# Shaping a minibinder against a Bacteroides XRE family regulator

An aspartate in a loop of the target, flanked by an isoleucine and a threonine, lies near the middle of a site built from helices and loops. The target is an XRE family transcriptional regulator from Bacteroides, and the binder is a 64-residue protein with two helices joined by a long, acidic loop. All structures and changes in binding described here are computed, and none is measured.

Target sequence: MMDRKELSFMIKNMRENSGVSKYRASKDSGLTEIQIGYMDDATHSYSIGNMFRYLNAIGGYLQIRSSIYKNSFILKSREDFVIAFKEMRATNQLSQKKAALKIGVNSAIITGIESRNIDTSVDKFIQCVYGLEYEIIVKKAN

Starting binder sequence: DPEIRELLRDLAREMRKFARYRRQFAEKKSSSPEDEDDEFDPEDSGEYANIKGLMAELRRRLRQ

At the start, the binder's first helix rests against target Ile118 and Ala108. Its loop runs past target Asn106, Ser107 and Lys124, and its second helix stretches from that central aspartate, target Asp119, to target Ile34. Each variant is made from the running best and compared with it. Mutations always refer to the binder.

## 1. Lys28Ile

Binder Lys28, in the first helix, only grazes target Thr111. With isoleucine in its place, the variant comes out ahead in the prediction and becomes the running best.

Ile28 nestles against target Ala108, Thr111 and Arg116. A branched hydrocarbon probably covers this patch better than a flexible lysine, and it removes a positive charge near the arginine. Elsewhere, binder Glu27 gains a salt bridge to target Arg116 and binder Asp35 a hydrogen bond to target Ser107, although binder Lys17 now lies near the like charge of target Arg53.

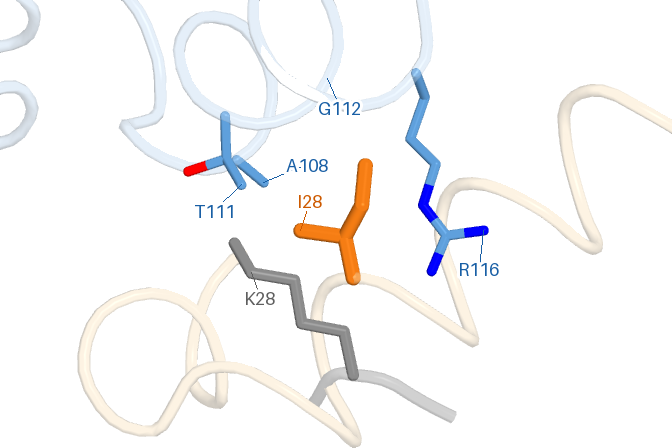
Lys28Ile beside target Ala108, Thr111 and Arg116, with the old side chain in gray, the new one in orange and target residues in blue. The close-ups each come from a single predicted structure, whose polar contacts are dashed; the discussion ignores those that don't recur across predictions.

## 2. Ser45Met

Binder Ser45 sits at the end of the loop, in faint contact with target Asp119, Thr120 and Ser121. Methionine here is predicted to diminish binding greatly, so serine stays.

Met45 reaches target Ile118, but this hydrophobic contact does not compensate. One plausible reading is that a long side chain disturbs the close approach of the two backbones at this spot.

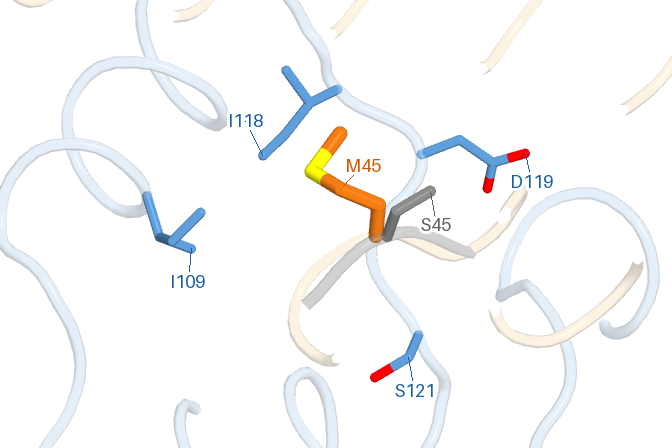
Ser45Met with target Ile109, Ile118, Asp119 and Ser121.

## 3. Asp38Gln

In the binder loop, Asp38 lies against target Asn106 and Ala108, and hydrogen bonds to the Ser107 side chain and the backbone of Ser107 and Ala108. Changing it to glutamine leaves the modelled interaction about as strong as before, and the mutation is not kept.

Gln38 occupies the same surface but retains only the bond to the Ser107 backbone. Farther away, binder Asp10 gains a hydrogen bond to target Thr32, while binder Glu43 and Asp44 lose some contact with target Ser121 and Lys124. The aspartate's bonds may be worth less than they appear.

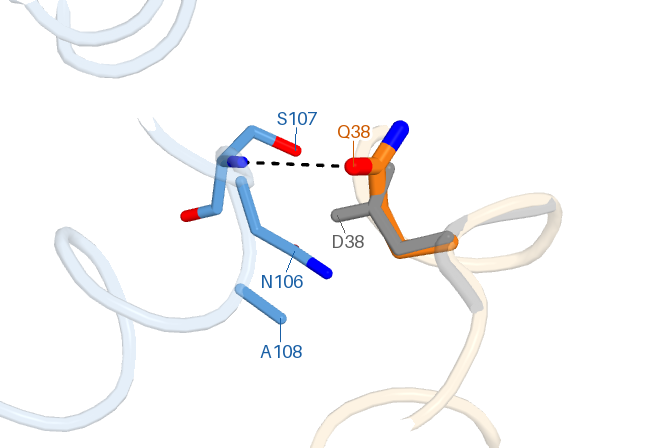
Asp38Gln with target Asn106, Ser107 and Ala108.

## 4. Gly46Ser

Binder Gly46 begins the second helix and forms a backbone-to-backbone hydrogen bond with target Asp119. The serine variant is expected to be a much weaker binder and is set aside.

It has no reliably predicted position on the target, so its contacts cannot be read. Glycine lacks a side chain, which lets backbones approach closely, and even serine may be too large here.

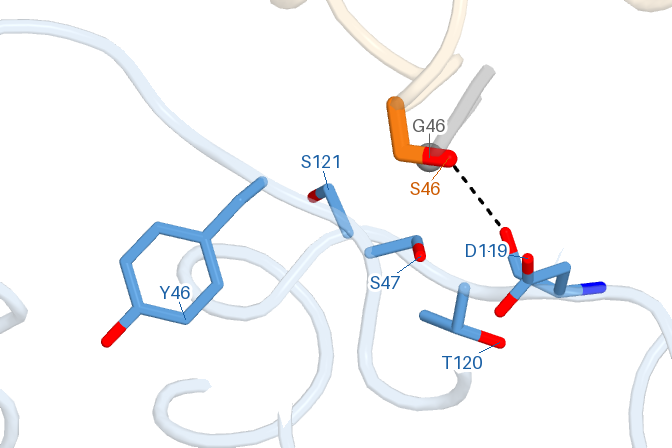
Gly46Ser with target Tyr46, Ser47, Asp119, Thr120 and Ser121.

## 5. Glu27Asp + Asp44Met

Binder Glu27 forms a salt bridge with target Arg116. Binder Asp44, in the loop, forms another with target Lys124, touches Ile109 and shares a backbone hydrogen bond with Ser121. When both are replaced, the modelled interface deteriorates, and the running best is unchanged.

The shorter Asp27 scarcely reaches Arg116. Met44 keeps the backbone bond and lies against target Val105, Ile109 and Lys124, but has no charge to pair with the lysine. Both salt bridges are gone, and this variant alone cannot show which loss matters.

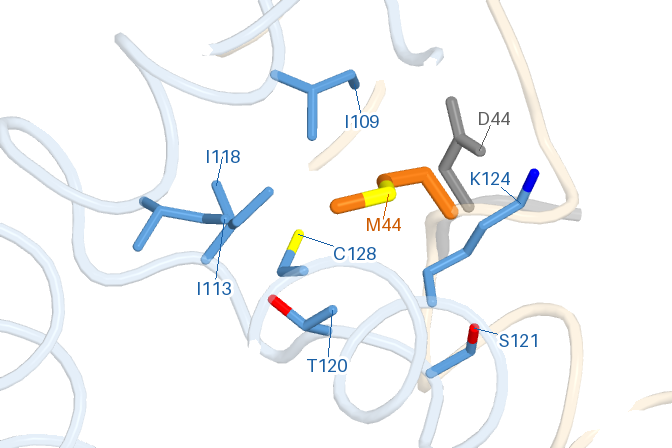
Asp44Met with target Ile109, Ile118, Ser121 and Lys124.

## 6. Glu27Asp

This variant shortens only binder Glu27, the partner of target Arg116. The prediction is essentially level with the running best, which keeps its glutamate.

Asp27 again makes only marginal contact with the arginine, so that salt bridge appears dispensable. By inference, Asp44Met accounts for the previous decline, probably because added hydrophobic contact cannot replace the charge pairing with target Lys124.

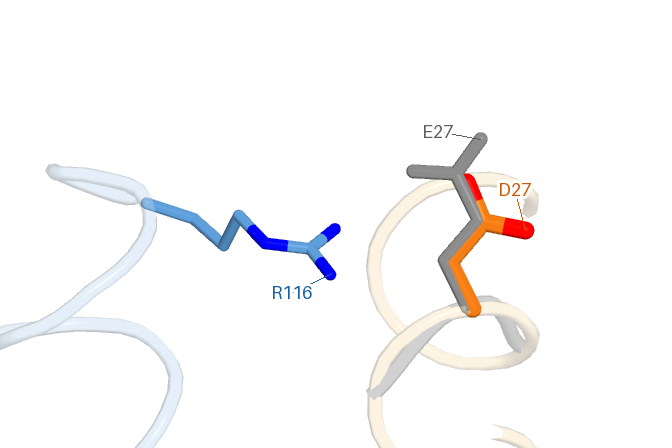
Glu27Asp with target Arg116.

## 7. Glu43Asn

Binder Glu43, in the loop, hydrogen bonds through its backbone to target Ser121. Asparagine makes no appreciable difference to predicted binding and is not carried forward.

Asn43 forms the same bond. Since the contact belongs to the main chain, the length and charge of the side chain probably matter little.

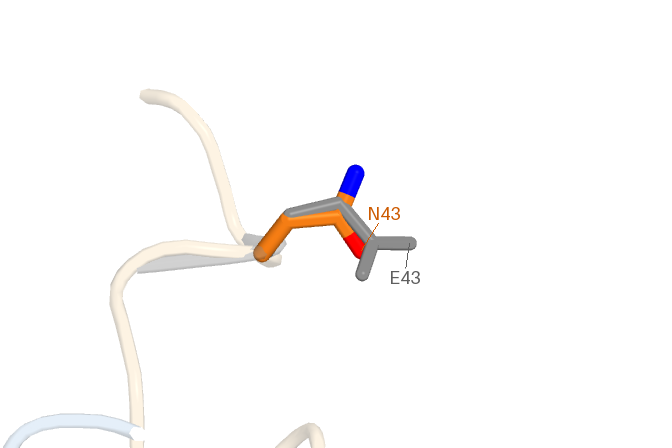
Glu43Asn, with no target residue close enough to be drawn.

## 8. Asp35Val

Binder Asp35 hydrogen bonds from the loop to target Ser107, Thr111 and the backbone of Ala108, and also rests against Ala108. With valine, the modelled interaction gets much weaker, so aspartate remains.

Val35 cannot make these side-chain bonds and merely brushes Ser107. Binder Ile28 also loses contact with target Ala108, and binder Asp44 loses its backbone bond to target Ser121 and its close fit against Lys124. These wider losses suggest that position 35 helps seat the whole loop.

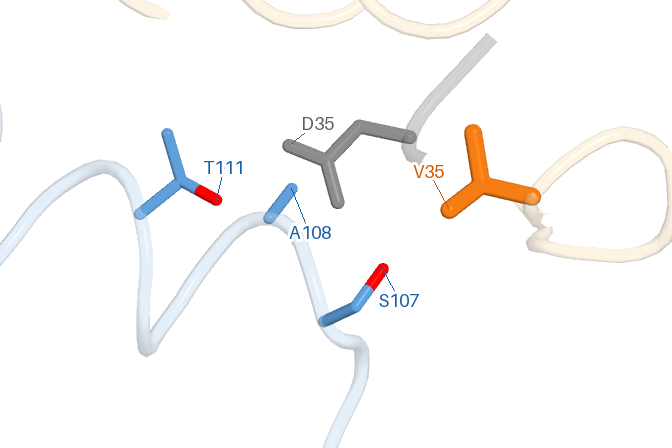
Asp35Val with target Ser107, Ala108 and Thr111.

## 9. Glu6Gln

Near the start of the first helix, binder Glu6 leans on target Thr32. Glutamine is expected to bind about equally well, and the running best stands.

Gln6 touches the same threonine. The two side chains are similar in shape, and this contact seems to have no need for a charge.

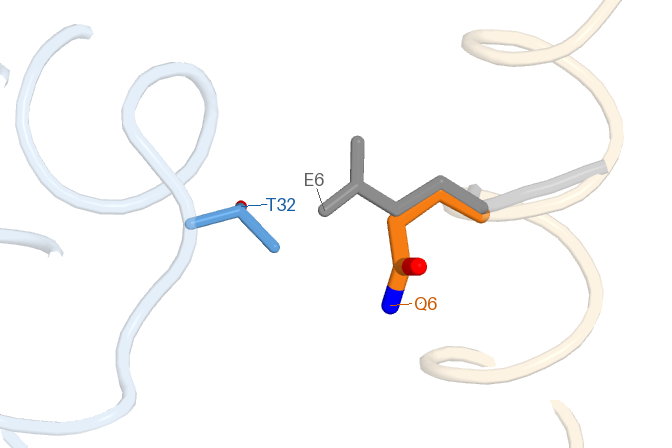
Glu6Gln with target Thr32.

## 10. Tyr21Phe

The ring of binder Tyr21, in the first helix, lies against target Ile118. Removing its hydroxyl leaves predicted binding about the same, and tyrosine is retained.

Phe21 preserves the contact, which suggests that the ring is what suits the hydrophobic isoleucine. Binder Asp44 fits less closely against target Lys124, with no evident cost.

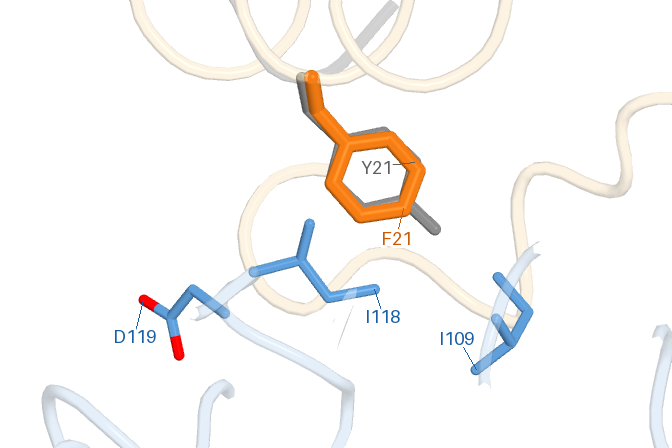
Tyr21Phe with target Ile109, Ile118 and Asp119.

## 11. Glu6Lys + Asn50Val

Binder Glu6 touches target Thr32, while binder Asn50, in the second helix, hydrogen bonds to both the side chain and the backbone of target Ser47. The double variant comes out far behind in the prediction, and neither mutation is kept.

Its placement on the target is too uncertain to describe. Valine cannot reproduce the asparagine's bonds, which makes it a reasonable suspect. However, the neutral Glu6Gln says little about a full charge reversal, so the two effects remain unseparated.

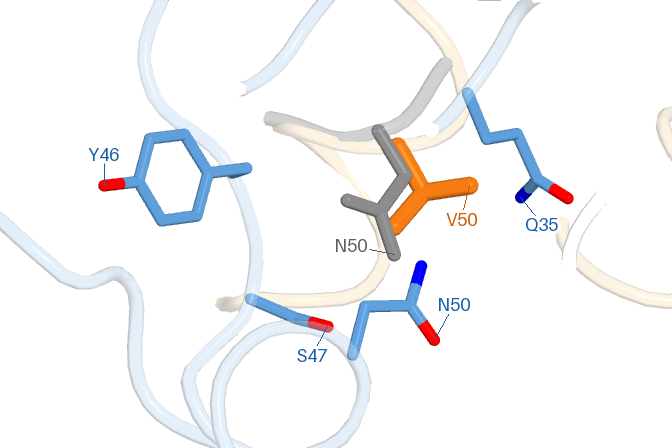
Asn50Val with target Gln35, Tyr46, Ser47 and Asn50.

## 12. Ser45Lys + Ala49Ile

Binder Ser45 lightly touches target Asp119, Thr120 and Ser121. Binder Ala49, in the second helix, sits against target Ser45 and Tyr46. Enlarging both is predicted to diminish binding sharply, and the pair is discarded.

No dependable arrangement of the complex emerges. Crowding is a likely explanation and would agree with Ser45Met, but either mutation or both could be responsible.

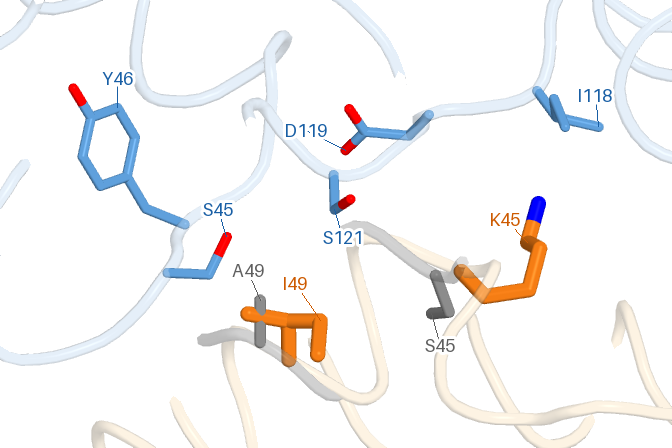
Ser45Lys + Ala49Ile with target Ser45, Tyr46, Ile118, Asp119 and Ser121.

## 13. Asp10Leu + Ala56Ser

Binder Asp10, in the first helix, just reaches target Thr32 and Gln35. Binder Ala56, in the second, rests on target His44. With these mutations the modelled interface improves, and the variant becomes the running best.

Leu10 settles against Gln35, while Ser56 makes only light contact with His44. Leucine may cover the glutamine's hydrocarbon portion better and also favors a helix, whereas serine offers a hydroxyl near the histidine. Neither mutation is tested alone, so they share the credit.

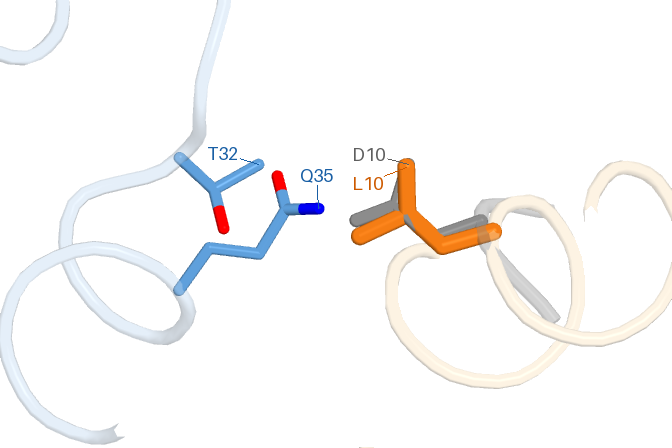
Asp10Leu with target Thr32 and Gln35.

## 14. Asp35Asn

Binder Asp35 still hydrogen bonds to target Ser107, Thr111 and the Ala108 backbone. Its amide counterpart neither gains nor loses appreciably in the prediction and is not adopted.

Asn35 keeps these bonds, although binder Asp38 loses its bond to the target Ser107 backbone. Taken with Asp35Val, this suggests that the position needs a compact hydrogen-bonding group more than a negative charge.

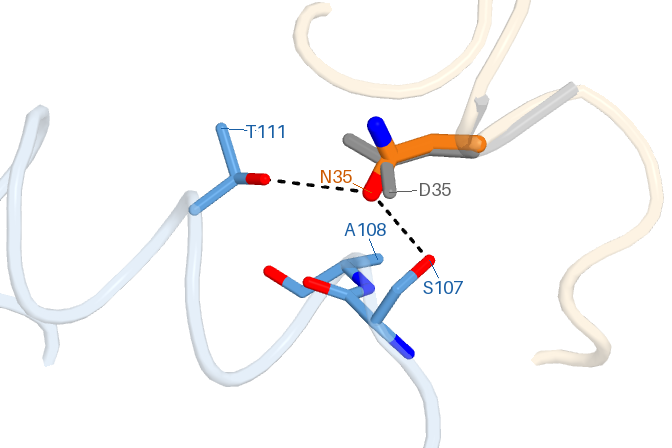
Asp35Asn with target Ser107, Ala108 and Thr111.

## 15. Asp35Leu + Glu39Arg

Here binder Asp35, with its bonds to target Ser107, Ala108 and Thr111, changes together with binder Glu39, whose backbone bonds to target Asn106. The modelled interaction gets weaker, and both original residues stay.

Leu35 lies against Ser107 and Ala108 without hydrogen bonding, while Arg39 preserves the backbone bond. The lost bonds at position 35 would fit the earlier variants, although the charge reversal at 39 may also contribute.

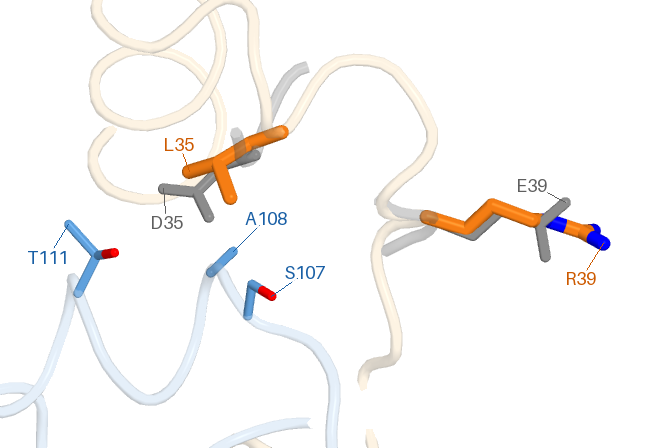
Asp35Leu + Glu39Arg with target Ser107, Ala108 and Thr111.

## 16. Asp38Ala

Binder Asp38 contacts target Asn106 and hydrogen bonds to Ser107 and Ala108. Trimming it to alanine is predicted to boost binding, and the variant becomes the running best.

Ala38 only skims Asn106 and Ala108, while binder Gln24 gains contact with target Arg116. The local contacts do not explain the gain. Perhaps the bonds made by aspartate or glutamine here fail to repay the cost of drawing a polar group out of water.

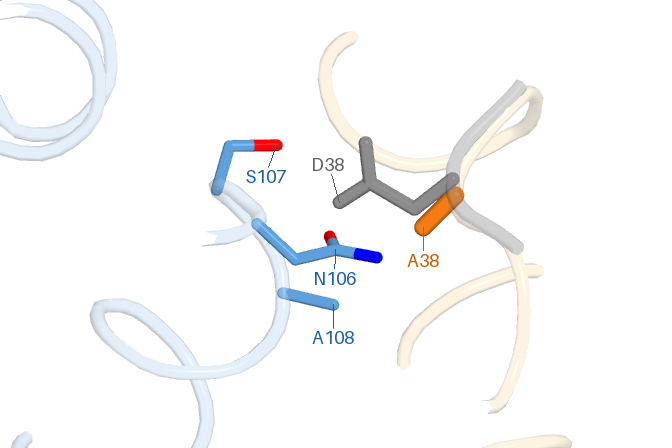
Asp38Ala with target Asn106, Ser107 and Ala108.

## The resulting design

The overall best carries Asp10Leu + Lys28Ile + Asp38Ala + Ala56Ser. It is expected to be a much stronger binder than the starting design, and its interface is predicted with confidence. In this model, binder Ser56 also hydrogen bonds to target His44.

Final binder sequence: DPEIRELLRLLAREMRKFARYRRQFAEIKSSSPEDEDAEFDPEDSGEYANIKGLMSELRRRLRQ

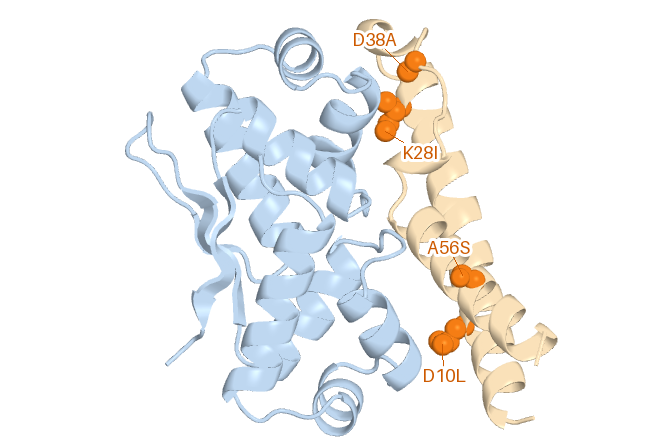
The final complex, with the target in pale blue, the binder in pale orange and side chains that differ from the start as orange spheres.

## What this target wants from a binder

The predictions favor a close fit where the binder's loop meets its second helix: glycine at 46 against target Asp119, a small residue at 45, and aspartate at 44 to pair with target Lys124. Position 35 does best with aspartate or asparagine, bonding to target Ser107, Ala108 and Thr111. Isoleucine at 28 suits the patch beside target Arg116, and alanine is preferred at 38.

Leucine at 10 and serine at 56 are favored as a pair. Ala49 and Asn50, facing target residues 45 to 47, are prudent to keep, though neither is tested alone. Positions 6, 21, 27 and 43 accept the conservative changes tried. The predictions argue against any side chain at 46, bulk at 45, and hydrophobic replacements for the polar contacts at 35 and 44.